Mutating a nanobody against a PqqD family protein

The target is a PqqD family protein from Ktedonobacterales.

Target sequence: MLQRNQAVLWRELAGEAVLLDPQAGCSYNLNQVGTFIWKLLDGAHSPQEIATEIAQYYDIGYEQALLDVEKLIANLQQHNLLLAPPV

Starting nanobody binder, numbered sequentially: QVQLQESGGGLVQAGGSLRLSCAASGNIFGNNRVGWYRQAPGKERELVAGITGAGITIYADSVKGRFTISRDNAKNTVYLQMNSLKPEDTAVYYCAVGVPVGGTGLYKIAYWGQGTQVTVSS

A model of the two together, with the target as the first chain:
């Protein structure tokens, strides 16, 4: 299961994550929905489980929630903000 | 090339006020997030305040109630009103723009200003 890259420093300010990747020298922010997803990327939740949580919390359809979760995961992976899976 | 220009820094006594401005060349504020960061000597750069394209604001706990971020889209400018200034607010203040990555709620900081010095004397 996917998890946050532990080398990325982050803090939550007013429900939004502020991220610093010291290896790349890049900084990022997540909005409140993105922060909710980010906090659940802990190695214990599948994208489908995260989408279920999102759909319930925001009262939206599961398929839209899963699309949003999968898009964020892909972008987080592209920027090395998640741990790479074992080869 | 897009440029951010900060102004309004300076020397002020504790308890005083300053208003920082961040002007952008080009139309980079749109839906992008704008933040004020600060860096004191020997410390890492930290987010102080941020504002979304919809006008939603966030603040670091250390400045809540004292600092106000705002934007004026007609002037393409973002402001930081700093009241009740303390010596620990002494830092270089940077304007920064976070651009969305693929409409996903992730923003990458893509533009930094040159910084303006704020010095608060006791």
């Amino acid at each position: 299961m996917l998890q946050r890259n532990q080398a990325v420093l982050w803090r939550e300010l007013a429900g939004e994550a502020v991220l610093l990747d010291p290896q790349a020298g890049c900084s990022y922010n997540l909005n409140q929905v993105g922060t909710f997803i980010w906090k659940l990327l802990d190695g214990a939740h599948s994208p489908q489980e995260i989408a279920t949580e999102i759909a319930q919390y925001y009262d939206i359809g599961y398929e839209q929630a899963l699309l949003d979760v999968e898009k964020l995961i892909a972008n987080l992976q592209q920027h090395n903000l998640l741990l790479a899976p074992p080869v | 090339q897009v440029q951010l220009q900060e102004s309004g820094g300076g020397l002020v006594q504790a308890g005083g006020s300053l208003r920082l401005s961040c002007a952008a060349s080009g139309n980079i504020f749109g839906n992008n997030r704008v933040g004020w960061y600060r860096q004191a000597p020997g410390k890492e750069r930290e987010l102080v305040a941020g504002i979304t394209g919809a006008g939603i604001t966030i603040y670091a706990d250390s400045v809540k109630g004292r600092f106000t971020i705002s934007r004026d889209n007609a002037k393409n400018t973002v402001y930081l009103q700093m009241n009740s200034l303390k010596p620990e607010d002494t830092a270089v203040y940077y304007c920064a723009v976070g651009v969305p990555v693929g409409g996903t709620g992730l923003y990458k900081i893509a533009y930094w200003g040159q910084g303006t010095q704020v010095t608060v004397s006791s």

All structures and binding effects here are computed rather than measured.

Trial 1. Is it worth adding Ile58→Leu and Tyr107→Arg to the template, the best binder so far? Result: Probably not; binding is predicted to fall. Ile58 in CDR2 touches target Ala14, while Tyr107 in CDR3 rests against target Asn29 and shares a backbone hydrogen bond with it. The mutant has no reliable pose, and neither mutation can be singled out.

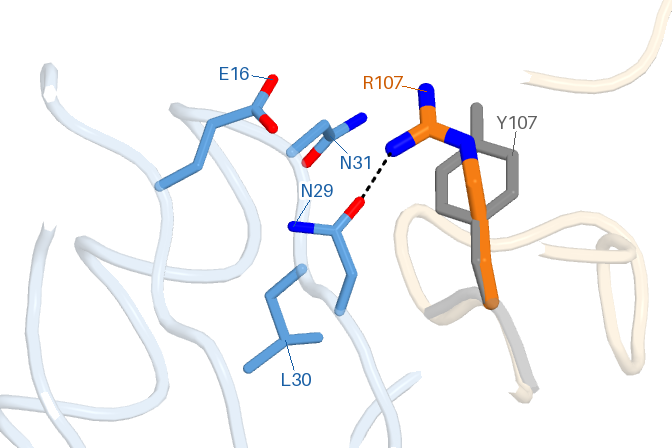
Tyr107→Arg near target Glu16, Asn29 and Asn31, with the old side chain gray, the new one orange and target residues blue. In every panel, a dashed line is a polar contact in that particular model; the text goes by what most predictions agree on, which may be fewer bonds.

Trial 2. Should we worry about Gly105→Arg with Leu106→Ser in CDR3? Result: Yes, predicted binding worsens sharply. Gly105 forms a backbone hydrogen bond with target Asn31, and Leu106 fills a largely hydrophobic pocket of target Tyr28, Leu30, Asn75, Leu76 and Leu81. No dependable pose emerges, perhaps because small, polar serine cannot fill that pocket.

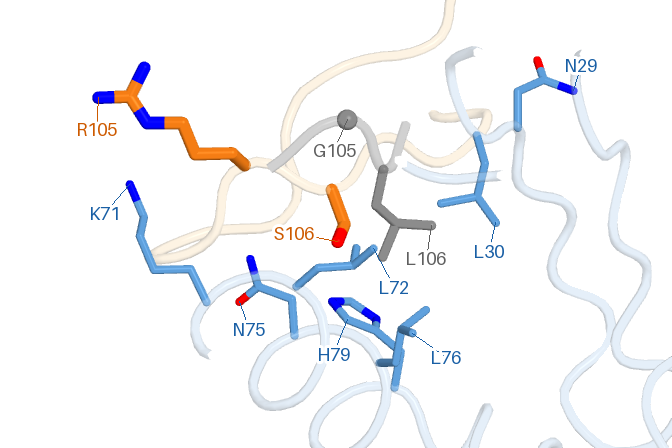
Gly105→Arg and Leu106→Ser, overlaid on the earlier pose, near target Leu30, Leu72 and Asn75.

Trial 3. Say we engineer Ile58→Glu into the binder. Gain, loss or no real change? Result: A large predicted loss. The mutant cannot be placed confidently. A charged side chain probably suits target Ala14 poorly, and nearby target Glu16 may repel it.

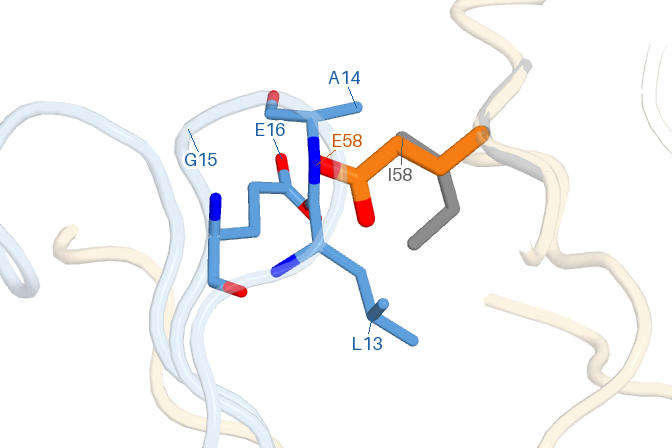
Ile58→Glu, overlaid on the earlier pose, near target Ala14 and Glu16.

Trial 4. How do Leu106→Val and Tyr107→Ala change binding? Result: They are predicted to erode it severely. The pose becomes uncertain. Valine may reach too little of the target's pocket, and alanine offers target Asn29 less surface, but their effects cannot be separated.

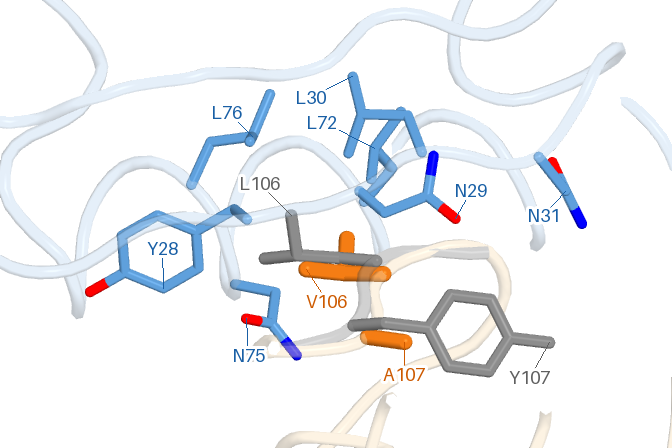
Leu106→Val and Tyr107→Ala near target Tyr28, Asn29 and Leu30.

Trial 5. Is Gly105→Lys with Leu106→Ile worth making? Result: Probably not; weaker binding is expected. Lys105 keeps the backbone bond to target Asn31 and adds contacts with target Val33 and Asp68. Ile106 retains target Tyr28 and Leu30 and gains Leu72, but loses Asn75, Leu76 and Leu81. Branching close to the backbone may fit this pocket poorly. Binder Ile58 also leaves target Ala14.

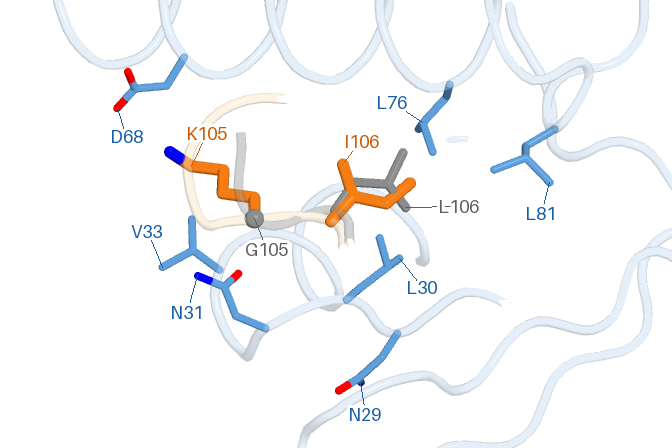
Gly105→Lys and Leu106→Ile near target Leu30, Asn31 and Asp68.

Trial 6. Might Leu106→Gln alone harm binding? Result: Yes, a steep drop is predicted. No trustworthy pose remains. Glutamine is close to leucine in size, so the likely cost is placing a polar amide among the target's leucines.

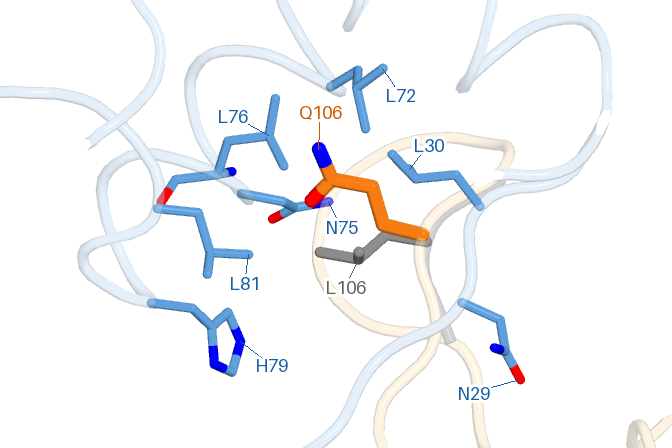
Leu106→Gln, overlaid on the earlier pose, near target Leu30, Leu76 and Leu81.

Trial 7. Suppose we combine Leu106→Ile and Ile109→Leu. Gain, loss or no change? Result: A large modelled loss. In the template, Ile109 in CDR3 touches target Ser27 and pairs with its backbone. Both swaps preserve hydrophobicity, yet the pose is unresolved, suggesting that shape matters at one or both sites.

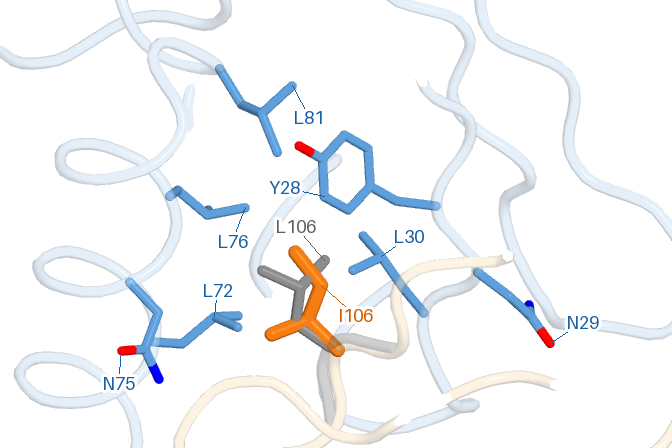
Leu106→Ile near target Tyr28, Leu30 and Leu76.

Trial 8. What does Gly102→Leu in CDR3 do to binding? Result: It is predicted to weaken it greatly. Gly102 only grazes target Lys71 and Asn75, and the mutant has no convincing pose. The loop may need glycine's flexibility or lack room for leucine.

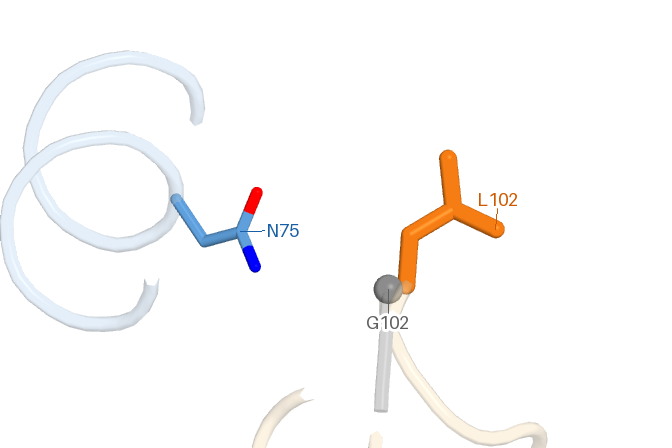
Gly102→Leu near target Asn75.

Trial 9. Would Arg33→Val in CDR1 be worthwhile? Result: Probably not; predicted binding falls steeply. Arg33 forms a salt bridge with target Glu16 and touches target Asn31. Short, uncharged valine cannot make that bridge, which plausibly explains why the pose becomes unreliable.

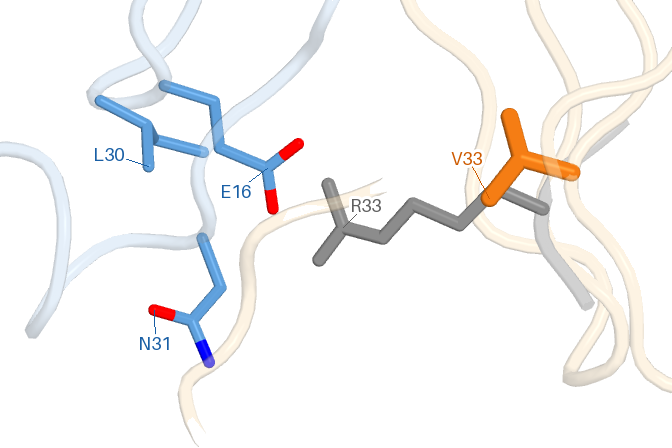
Arg33→Val near target Glu16 and Asn31.

Trial 10. Are Ile58→Leu and Lys108→Trp cause for concern? Result: Yes, binding is expected to be much worse. Lys108 in CDR3 lies against target Cys26 and Tyr28, where a bulky indole may not fit. The mutant lacks a credible pose, though the mutation at 58 could also contribute.

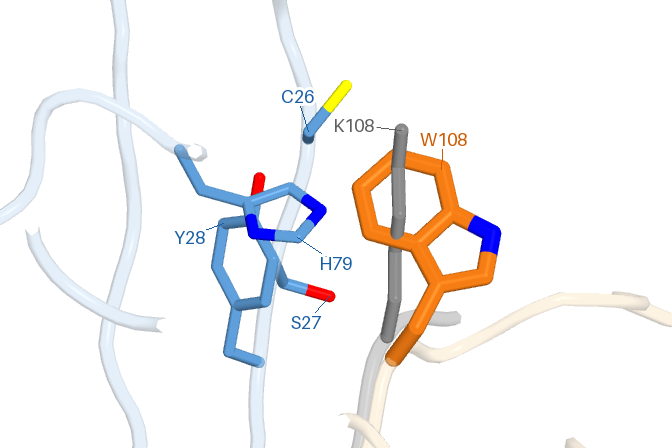
Lys108→Trp near target Cys26 and Tyr28.

Trial 11. Say we introduce Ile109→Met. Gain, loss or no change? Result: A predicted gain. Met109 keeps both the backbone bond and the packing with target Ser27, while binder framework residue Leu47 shifts from target Leu13 to Val18. Flexible methionine may let the surfaces settle better, though the contacts offer no clear explanation. This mutant becomes the template.

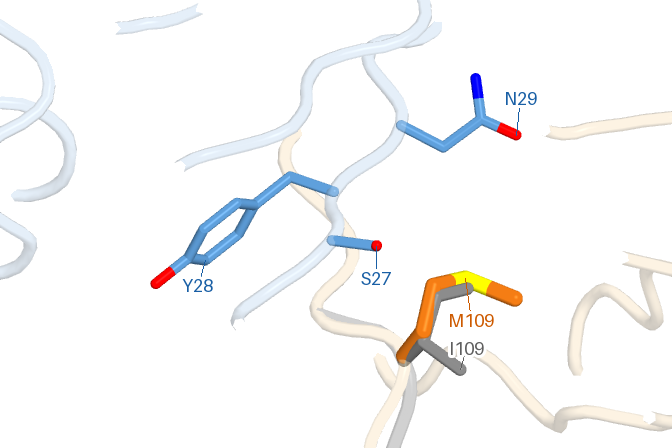
Ile109→Met near target Ser27, Tyr28 and Asn29.

Trial 12. How do Thr57→Ser, Val101→Ala, Leu106→Asn and Tyr107→Arg affect binding? Result: They erode predicted binding heavily. In the template, Thr57 in CDR2 brushes target Ala14, and Val101 in CDR3 meets target Asn75 and His79. The mutant cannot be positioned reliably. Polar Asn106 in the hydrophobic pocket is a suspect, but nothing isolates it.

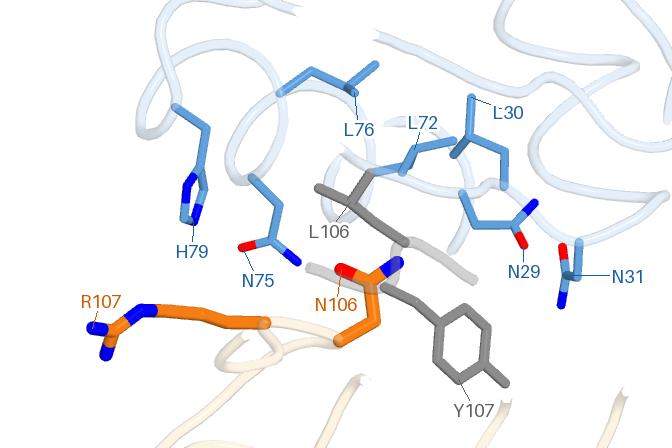
Leu106→Asn and Tyr107→Arg, overlaid on the earlier pose, near target Asn29, Leu30 and Leu76.

Trial 13. Is Gly53→Ser with Met109→Ile worth trying? Result: Probably not; a decline in binding is predicted. Position 53 in CDR2 has no lasting target contact either way. Ile109 keeps the contacts with target Ser27, and binder Arg33 even gains a hydrogen bond to target Asn29. Contacts do not explain the decline, but it agrees with trial 11's preference for methionine.

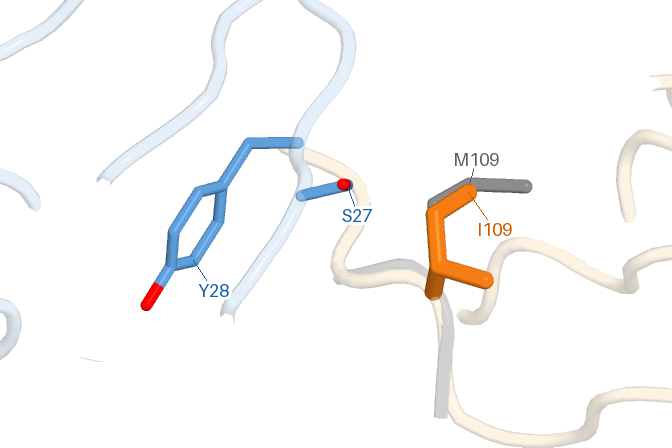
Met109→Ile near target Ser27 and Tyr28.

Trial 14. Should we worry about making Thr104→Ser, Gly105→Gln, Tyr107→Val and Ala110→Asp together in CDR3? Result: No, they are predicted to enhance binding. Like threonine, Ser104 touches target Lys71 and Leu72 and hydrogen-bonds to Asn75. Gln105 keeps its backbone bond to target Asn31 and now lies against Asn31, Val33 and Gly34, which may help. Val107 preserves the backbone bond to target Asn29, so the aromatic ring appears dispensable. Position 110 still makes no steady contact. All four mutations enter the template and share the credit.

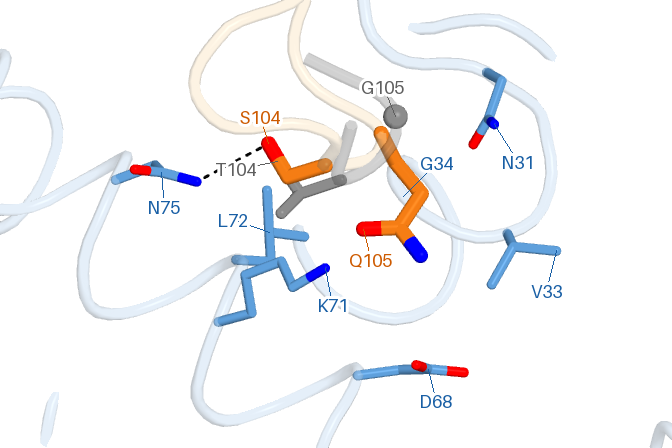
Thr104→Ser and Gly105→Gln near target Asn31, Val33, Gly34 and Asn75.

Trial 15. Suppose we add Val101→Pro and Gly103→Asp in CDR3. Gain, loss or no change? Result: A computed gain. Pro101 gives up valine's contacts with target Asn75 and His79. Position 103, which only skimmed target Lys71, now hydrogen-bonds to target Asn31 through both backbone and side chain. Binder Ser104 switches its hydrogen bond from target Asn75 to Asn31, and binder Arg33 and Tyr37 gain bonds to target Asn29. Proline may stiffen the loop while aspartate anchors it, though neither is tested alone. Both join the template.

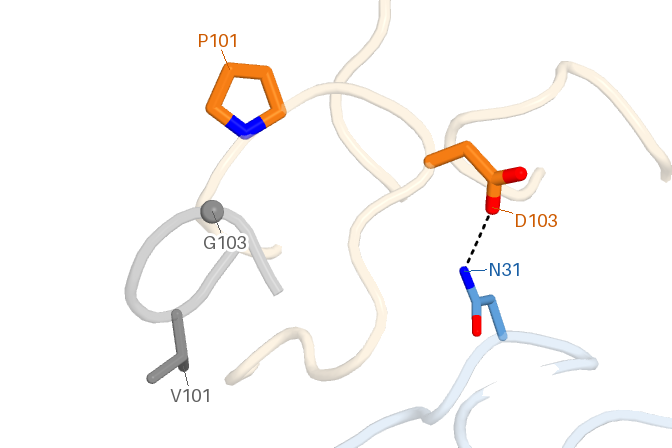
Val101→Pro and Gly103→Asp near target Asn31, with the old binder overlaid on the new pose.

Trial 16. How does Gln105→Gly change binding? Result: It is predicted to erode it sharply. In this template, Gln105 hydrogen-bonds to the backbone of target Asp68 and rests against target Leu72. Glycine keeps only the backbone bond to target Asn31. Binder Asp103 also loses both bonds to that residue, and binder Arg33 its bond to target Asn29. Glutamine therefore seems to brace the surrounding network.

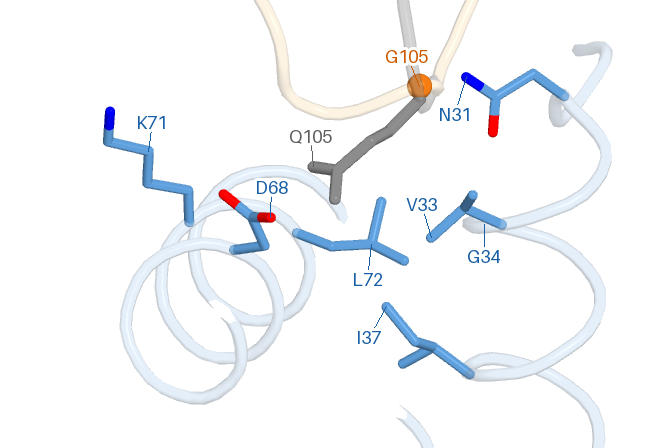
Gln105→Gly near target Asn31, Asp68 and Leu72.

Trial 17. Are Asp103→Asn, Ser104→Leu, Gln105→Lys and Leu106→Gln worth making together? Result: Probably not; far weaker binding is predicted. No secure pose is found. Three mutations alter residues bonded to target Asn31, and the fourth repeats trial 6, where it was costly by itself.

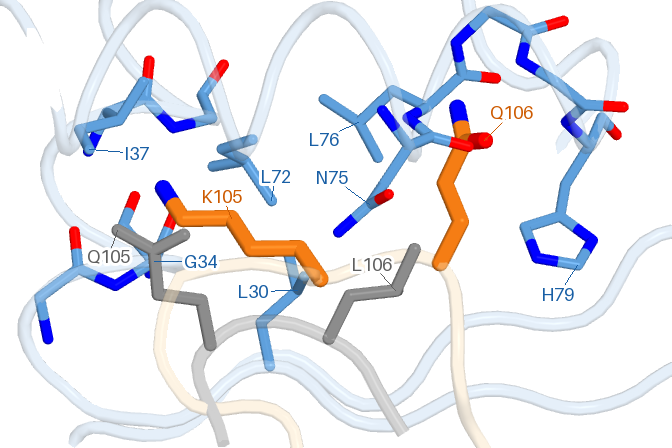
Gln105→Lys and Leu106→Gln, overlaid on the earlier pose, near target Leu30, Val33 and Leu72.

Trial 18. Could Thr52→Ile in CDR2 damage binding? Result: Yes, predicted binding worsens greatly. Threonine only just reaches target Glu16, whereas isoleucine presses against it. Binder Arg33 and Tyr37 lose their hydrogen bonds to target Asn29, and binder Arg45 loses its bond to target Ser27. Hydrophobic bulk beside a carboxylate may push the binder out of alignment.

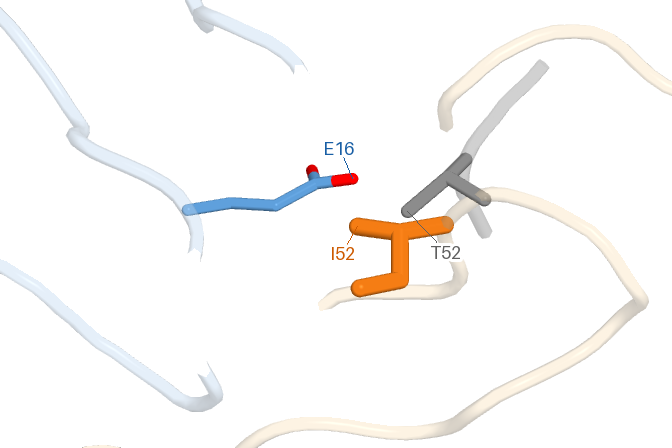
Thr52→Ile near target Glu16.

The best design is the template from trial 15, carrying Val101→Pro, Gly103→Asp, Thr104→Ser, Gly105→Gln, Tyr107→Val, Ile109→Met and Ala110→Asp. Its interface is modelled with confidence, and it is predicted to bind far better than the starting nanobody.

Final sequence: QVQLQESGGGLVQAGGSLRLSCAASGNIFGNNRVGWYRQAPGKERELVAGITGAGITIYADSVKGRFTISRDNAKNTVYLQMNSLKPEDTAVYYCAVGVPPGDSQLVKMDYWGQGTQVTVSS

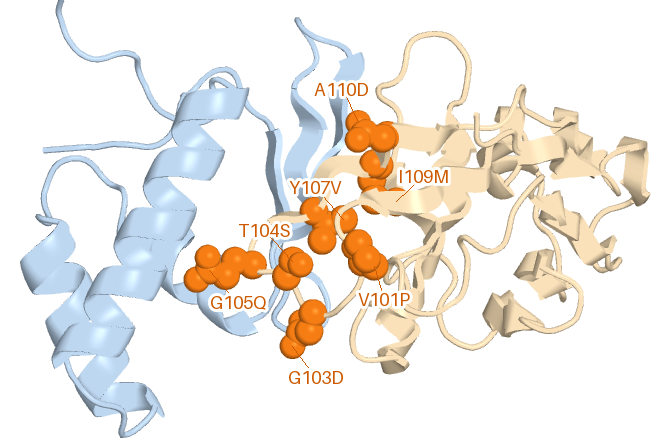
The final complex, with the target pale blue, the binder pale orange and side chains that differ from the start as orange spheres.

The predictions favor a CDR3 whose backbone pairs with target Ser27, Asn29 and Asn31 through binder positions 109, 107 and 105. Along that stretch, they favor leucine at 106 for the hydrophobic pocket, glutamine at 105 to reach target Asp68 and Leu72, and methionine over isoleucine at 109. Valine suffices at 107, and Lys108 lies against target Cys26 and Tyr28. Binder Asp103 and Ser104 supply further hydrogen bonds to target Asn31.

Outside CDR3, the favored binder has positively charged Arg33 for target Glu16 and hydrophobic Ile58 for target Ala14. Its framework contributes too, with Tyr37 bonding to target Asn29, Arg45 to target Gly25 and Ser27, and Leu47 touching target Val18.

The predictions argue against replacing binder Leu106, especially with a polar residue, and against removing Arg33's charge or Gln105's side chain. They also disfavor an acidic residue at 58 and hydrophobic bulk at 52 or 102.